# Side-chain requirements of a nanobody against a DUF6922 protein

The binder covers a surface of helices and loops on its target, a DUF6922 domain-containing protein from Flavobacteriales. Acidic, basic and aromatic side chains share this surface, which the binder, a 120-residue nanobody, meets mainly through its three complementarity-determining regions (CDRs). All structures and outcomes here are computed, not measured, and real binding may differ.

Target sequence: MDFEKAYKTIIVRIIEHRKQDEIDKIVHFYGHEKVIKTIRDEIYFLPNYAIDRAIRFFPELKKEEMYCYLNRKDNPYHWI

Starting binder: QVQLQESGGGLVQPGGSLRLSCAASGSISNIYNEGWYRQDPGKGRELVALIYSYGYLSYAGSVKGRFTISRDNAKNTVYLEMSSLKPEDTAVYYCNAQQLYSDYDFLDFWGQGTQVTVSS

Computed backbone of the complex, before any changes:
């Protein structure tokens, strides 16, 4: 498995469906900075509940700075 | 239940230093992060600094290089060491702890706040 290319998928799945101890594992594996940068700058899409959950896990994240949130305005795919 | 008690606020001149303390007591297992927030009248609370259970530190851009967060695990106390204080740092400072409640949720605990006033 190419962890460098798979990390986005892994982080998305953990945010959407996983326990806090699995968040701790990916932080130890990838490093806090890479996890934050991925969530903020690289993940194209998260549903609303997952955005809120990411901010709960990492309070330094701001919704208005996250690519998945900003991208929503220009994406014809809508969330209420 | 987690109880948080802040101390160390006060009046200080610009360029001065203060050390805030946040002592935690009660059912303090499974704390995921602790942090300092501050609030101007009529605004929401702004994150100042975070310390995660695994030791990572995060700072707001406006305080980076001037403020330092740390933890003394033996005392269950988190500190905010504030230096090079500016009038714009004037606020009520709140300590926060997030305790894991479930796979997807945290309980938030807050202190009562401590006033920091920076003026000449």
């Amino acid at each position: 498995m190419d962890f460098e290319k798979a990390y986005k998928t892994i982080i998305v799945r953990i945010i959407e469906h996983r326990k806090q101890d699995e968040i701790d594992k990916i932080v130890h594996f990838y490093g806090h900075e890479k996890v934050i940068k991925t969530i903020r700058d690289e993940i194209y899409f998260l549903p609303n509940y997952a955005i809120d959950r990411a901010i709960r896990f990492f309070p330094e994240l701001k919704k208005e700075e996250m690519y998945c949130y900003l991208n929503r305005k220009d994406n014809p795919y809508h969330w209420i | 239940q987690v109880q948080l008690q802040e101390s160390g606020g006060g009046l200080v001149q610009p360029g001065g230093s203060l050390r805030l303390s946040c002592a935690a007591s009660g059912s303090i297992s499974n704390i995921y992060n602790e942090g300092w927030y501050r609030q101007d009248p009529g605004k929401g609370r702004e994150l100042v600094a975070l310390i995660y259970s695994y030791g990572y530190l995060s700072y707001a851009g406006s305080v980076k290089g001037r403020f330092t967060i740390s933890r003394d695990n033996a005392k269950n106390t988190v500190y905010l060491e504030m230096s090079s204080l500016k009038p714009e740092d004037t606020a009520v400072y709140y300590c926060n702890a997030q305790q894991l409640y479930s796979d997807y949720d945290f309980l938030d605990f807050w202190g009562q706040g401590t006033q920091v006033t920076v003026s000449s």

Residues are numbered sequentially along each chain, not by an antibody scheme. Every replacement is in the binder, and each mutant is built on and compared with the best design so far.

## 1. Tyr52Leu and Tyr56Ile

If Tyr52Leu and Tyr56Ile are engineered into CDR2, the target is predicted to find the binder a far looser partner. Originally, Tyr52 lies against the target's His32, Phe58, Pro59 and Glu60, hydrogen-bonding to Glu60, while Tyr56 touches the target's His32 and hydrogen-bonds to its Glu33. The aliphatic replacements offer neither ring nor hydroxyl, which may explain why no reliable complex emerges. The starting design stays.

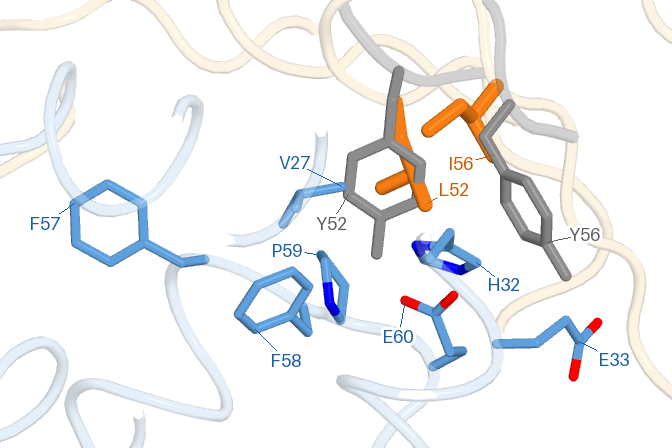
Tyr52Leu and Tyr56Ile near the target's His32, Glu33 and Glu60, with old side chains gray, new ones orange and target residues blue. Each close-up shows one of several predicted models, with close polar atoms joined by dashes; the text goes by what most predictions agree on, which may be fewer bonds.

## 2. Tyr52Trp and Tyr56Leu

With Tyr52Trp and Tyr56Leu, binding is expected to decrease. Tryptophan preserves the tyrosine's contacts, including the hydrogen bond to the target's Glu60. Leu56 still touches the target's His32 but loses Glu33, having no polar group to offer a carboxylate. That loss is a plausible cause, though the bulkier tryptophan may contribute. The pair is discarded.

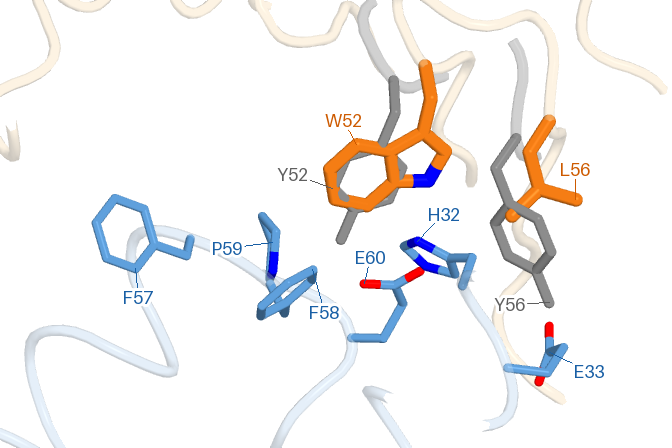
Tyr52Trp and Tyr56Leu beside the target's His32, Glu33, Phe58 and Glu60.

## 3. Tyr52Leu and Asp105Tyr

Together, Tyr52Leu and Asp105Tyr are a predicted affinity-reducing change. Leu52 only grazes the patch the tyrosine covered and cannot hydrogen-bond to the target's Glu60. In CDR3, Tyr105 gives up the aspartate's salt bridge to the target's Arg56 and finds no lasting partner. New hydrogen bonds from CDR1 apparently fail to compensate, and neither replacement is kept.

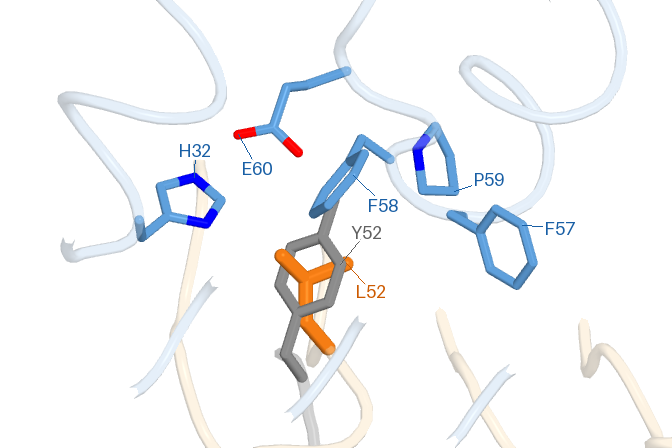
Tyr52Leu with the target's His32, Phe57, Phe58, Pro59 and Glu60.

## 4. Tyr52Lys and Leu100Asn

Bearing Tyr52Lys and Leu100Asn, the binder is modelled to bind less strongly. Lys52 touches the target's His32 and Phe58 and hydrogen-bonds to its Phe57 backbone, but loses Pro59 and, despite the complementary charge, Glu60. A flexible chain seems a poor substitute for the ring. In CDR3, Asn100 trades packing against the target's Gln20 for a hydrogen bond. This mutant is set aside.

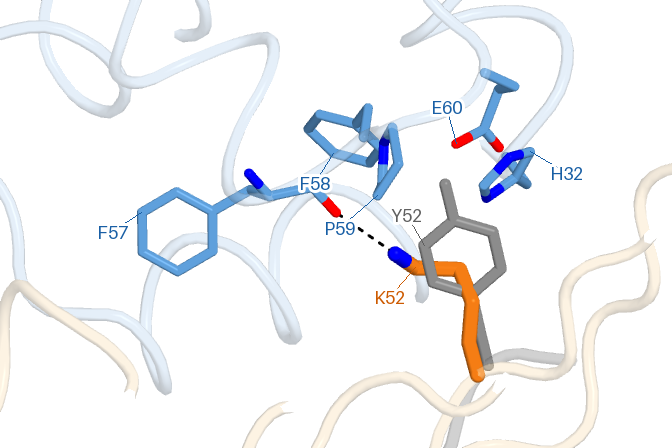
Tyr52Lys among the target's His32, Phe57, Phe58 and Glu60.

## 5. Tyr52Asn and Tyr104Glu

Against the target, Tyr52Asn with Tyr104Glu makes for a far worse predicted binder. Tyr104, in CDR3, had rested against the target's His17 and Arg53 and hydrogen-bonded to the His17 backbone. Removing aromatic surface from two loops at once may be too costly, but the model settles on no dependable arrangement in which to examine this. Both tyrosines stay.

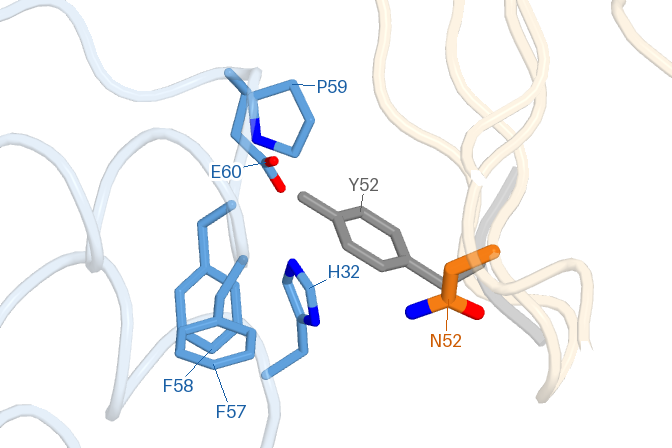
Tyr52Asn with the target's His32, Phe58, Pro59 and Glu60.

## 6. Tyr56His and Asp105Leu

Tyr56His and Asp105Leu may leave the binder about equally potent in predicted binding. Histidine, a polar ring like tyrosine, stays against the target's His32 and hydrogen-bonds to both it and Glu33. Leu105 forfeits the salt bridge to the target's Arg56, so either that bridge matters little or the histidine offsets its loss. The starting design remains the best design so far.

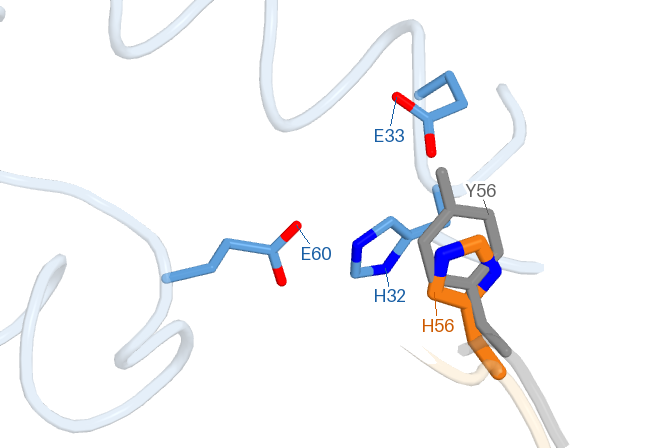
Tyr56His beside the target's His32, Glu33 and Glu60.

## 7. Tyr32Arg and Phe106Leu

If Tyr32Arg and Phe106Leu are introduced, the target is expected to find the binder a tighter partner. Arg32, in CDR1, retains the tyrosine's contacts with the target's Gln20 and Phe57, including the hydrogen bond to the Phe57 backbone, and adds a salt bridge to its Asp24. Leu106, in CDR3, reproduces the phenylalanine's packing against the target's Arg56 and Phe57 and its backbone hydrogen bond to Arg56. The new charge pair is the likeliest explanation, although it is not tested alone. Both replacements are carried forward.

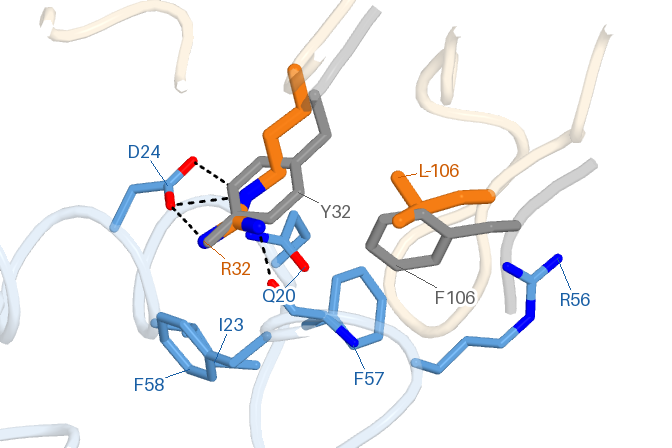
Tyr32Arg and Phe106Leu around the target's Gln20, Asp24, Arg56 and Phe57.

## 8. Tyr52Val and Tyr104Asp

Once Tyr52Val and Tyr104Asp are made, binding is expected to fall far below that of the best design so far. Val52 retains only a glancing contact with the target's His32. Asp104 loses the hydrogen bond to the target's His17 backbone and merely brushes Arg18 and Arg53, where the tyrosine had packed. Both side chains are probably too short, even where the charge looks suitable. Neither is retained.

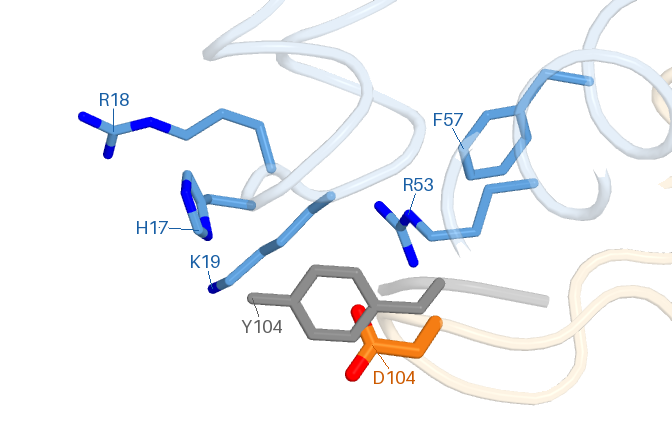
Tyr104Asp near the target's His17, Arg18, Lys19 and Arg53.

## 9. Leu50Ile and Tyr56Lys

The CDR2 pair Leu50Ile and Tyr56Lys is computed to be affinity-reducing. Ile50 touches the target's Pro59 as leucine did, while Lys56 keeps contact with the target's His32 and Glu33 and gains a salt bridge to Glu33. The contacts do not explain the decline, although an exposed salt bridge may be worth less than a ring. The mutant is dropped.

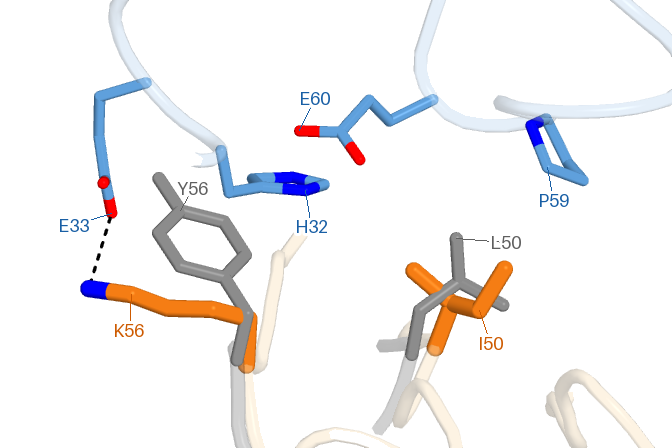
Tyr56Lys and Leu50Ile beside the target's His32, Glu33, Pro59 and Glu60.

## 10. Leu57Ile and Leu100Arg

Bearing Leu57Ile and Leu100Arg, the binder is predicted to bind more strongly. Binder position 57, in CDR2, has no stable target contact before or after. Arg100 keeps the leucine's packing against the target's Gln20 and joins Arg32 in pairing with its Asp24, presumably because arginine combines a long aliphatic stem with a charged tip. The backbones of the binder's Ser102 and Asp105 also gain hydrogen bonds to that Gln20. This becomes the best design so far.

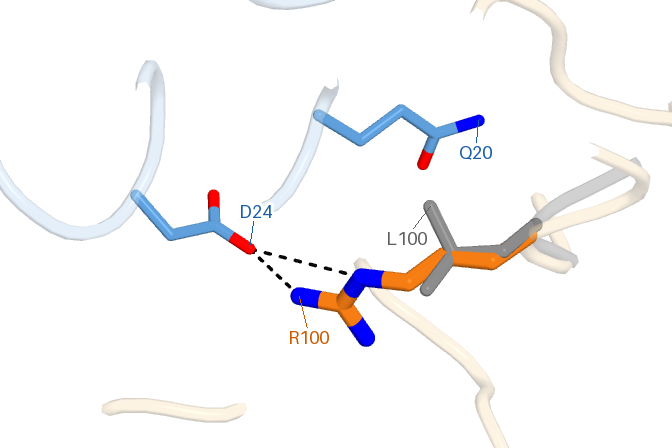
Leu100Arg with the target's Gln20 and Asp24.

## 11. Asn33Lys and Asp103Glu

Asn33Lys with Asp103Glu makes for a worse binder in the model. Lys33, in CDR1, rests against the target's Pro59, which asparagine only skimmed. In CDR3, Asp103 had formed a salt bridge to the target's Lys19 and a backbone hydrogen bond with its Gln20; Glu103 holds neither. Since the charge is conserved, the extra length may spoil the fit. Neither replacement is adopted.

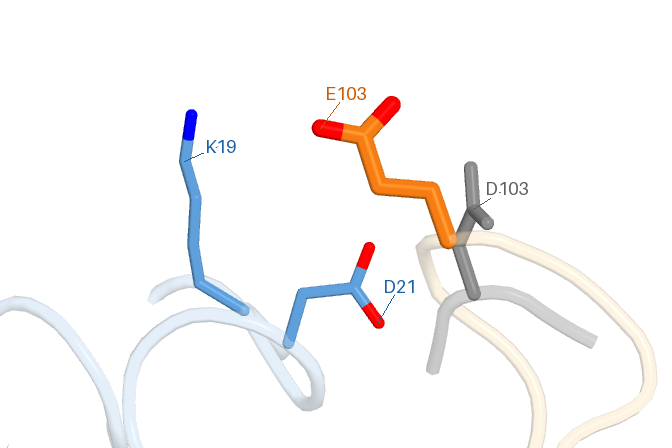
Asp103Glu near the target's Lys19 and Asp21.

## 12. Tyr52Pro and Tyr56Asp

Tyr52Pro and Tyr56Asp may render the binder far less potent in predicted binding. Pro52 loses the tyrosine's hold on the target's His32, Phe58 and Glu60, and Asp56 exchanges packing against the target's His32 for a backbone hydrogen bond. The binder's Tyr54, between them, loses its own hydrogen bond to that histidine. Proline may distort CDR2, and aspartate brings negative charge toward an acidic patch. The pair is rejected.

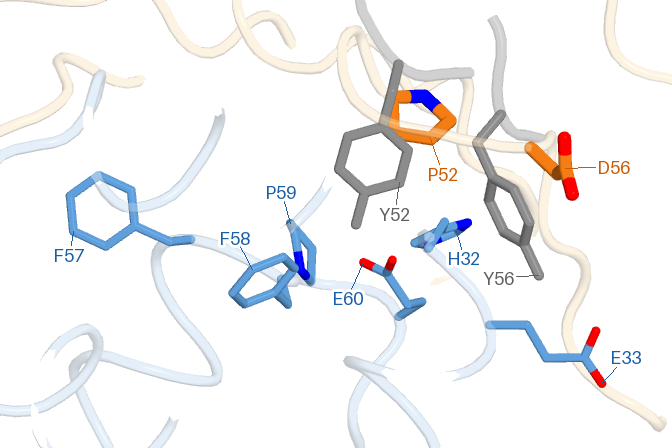
Tyr52Pro and Tyr56Asp with the target's His32, Glu33, Phe58 and Glu60.

## 13. Ser58Lys and Leu106Ile

With Ser58Lys and Leu106Ile engineered in, the target is predicted to find a far looser partner. Lys58, in CDR2, touches the target's Glu60 as serine did, without a salt bridge. Ile106 keeps the leucine's contacts and adds the target's Gln20, but the binder's Gln98 and Asp105 lose their bonds to the target's Arg56. Isoleucine's branching might disturb CDR3, yet the contacts hardly account for so large a decline. The mutant is not kept.

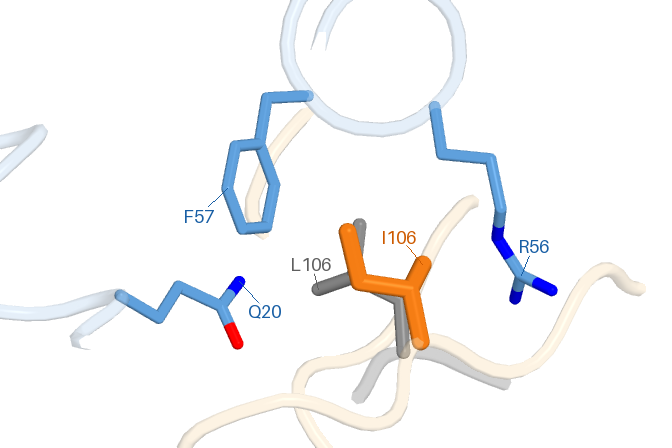
Leu106Ile among the target's Gln20, Arg56 and Phe57.

## 14. Leu50Arg and Tyr56Ser

Once Leu50Arg and Tyr56Ser are introduced, binding is expected to decrease sharply. Arg50 keeps the leucine's contact with the target's Pro59 but loses Glu60 instead of pairing with it. Ser56 still touches the target's His32, with much less surface than a ring provides. Poorer packing across CDR2 is a possible cause, and both replacements are discarded.

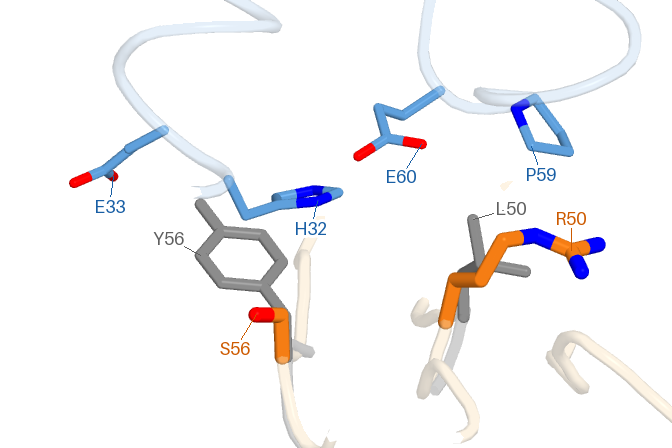
Leu50Arg and Tyr56Ser near the target's His32, Glu33, Pro59 and Glu60.

## 15. Asn33Thr and Ser102Asn

Asn33Thr with Ser102Asn is a predicted affinity-enhancing change. Thr33 has no persistent target contact where asparagine had faint ones, and Asn102 keeps the serine's backbone hydrogen bond to the target's Gln20. The effect may be indirect: the binder's Tyr52 regains the target's Pro59 and Tyr56 regains its Glu33, although the bridge from the binder's Asp105 to the target's Arg56 lapses. Both replacements are carried forward.

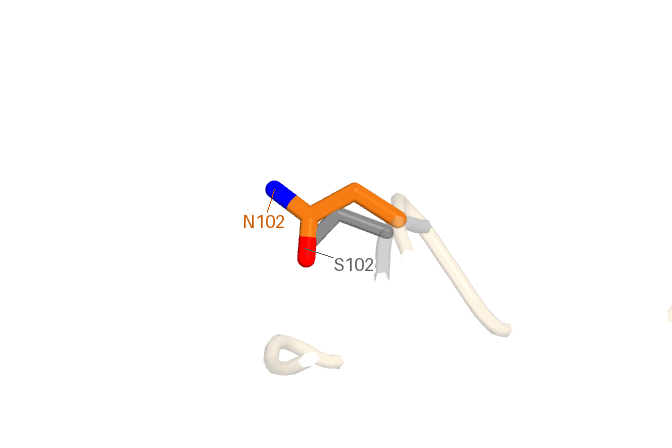
Ser102Asn, with no target residue close enough to be drawn.

## 16. Asn30Gly and Asn102Asp

Bearing Asn30Gly and Asn102Asp, the binder is expected to bind with essentially unchanged strength. Position 30, in CDR1, makes no regular target contact with either residue. Asp102 preserves the hydrogen bond to the target's Gln20, as might be anticipated for a bond made through the binder's backbone. The best design so far stands.

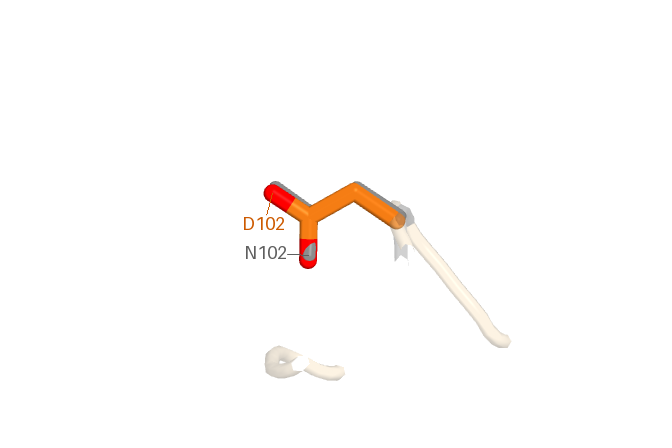
Asn102Asp, with no target residue near enough to be shown.

## The resulting design and what the target favors

The best design overall is mutant 15, carrying Tyr32Arg, Asn33Thr, Leu57Ile, Leu100Arg, Ser102Asn and Phe106Leu. It is predicted to bind far better than the starting design, with a confidently modelled interface.

Final binder: QVQLQESGGGLVQPGGSLRLSCAASGSISNIRTEGWYRQDPGKGRELVALIYSYGYISYAGSVKGRFTISRDNAKNTVYLEMSSLKPEDTAVYYCNAQQRYNDYDLLDFWGQGTQVTVSS

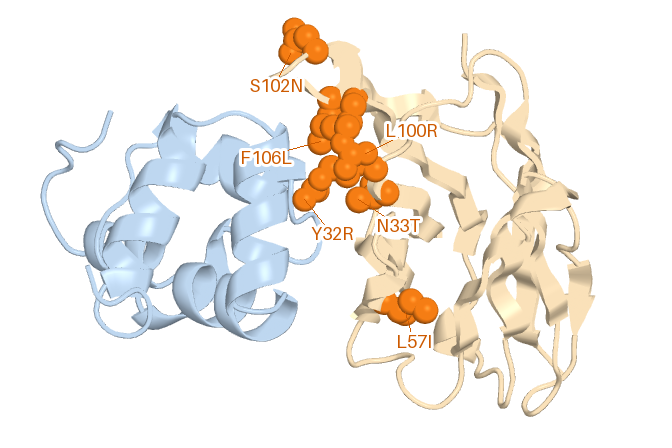
The whole final complex, with the target pale blue, the binder pale orange and side chains that differ from the start as orange spheres.

Because replacements come in pairs, individual contributions remain inferences. The predictions favor an aromatic CDR2 against the target's His32, Glu33 and Phe58–Glu60. Every mutant lacking the binder's Tyr52 fares worse, and position 56 appears to need a polar ring, tyrosine or histidine. The binder's Tyr54, never replaced, covers the target's Val27 and His32.

They also favor arginines at binder positions 32 and 100, both reaching the target's Asp24. In CDR3, they support Asp103 against the target's Lys19, Tyr104 against its Arg18 and Lys19, and Leu106 against its Arg56 and Phe57. The binder's Asp108 pairs with that Arg56, whereas the bridge from Asp105 seems dispensable.

The changes to avoid, on these predictions, are removing the CDR2 rings, lengthening the binder's Asp103 and exchanging its Tyr104 for an acid. Mutants with lysine or arginine at binder positions 50, 52, 56 or 58 also fare worse despite the nearby glutamates, suggesting that complementary charge helps only where packing is preserved.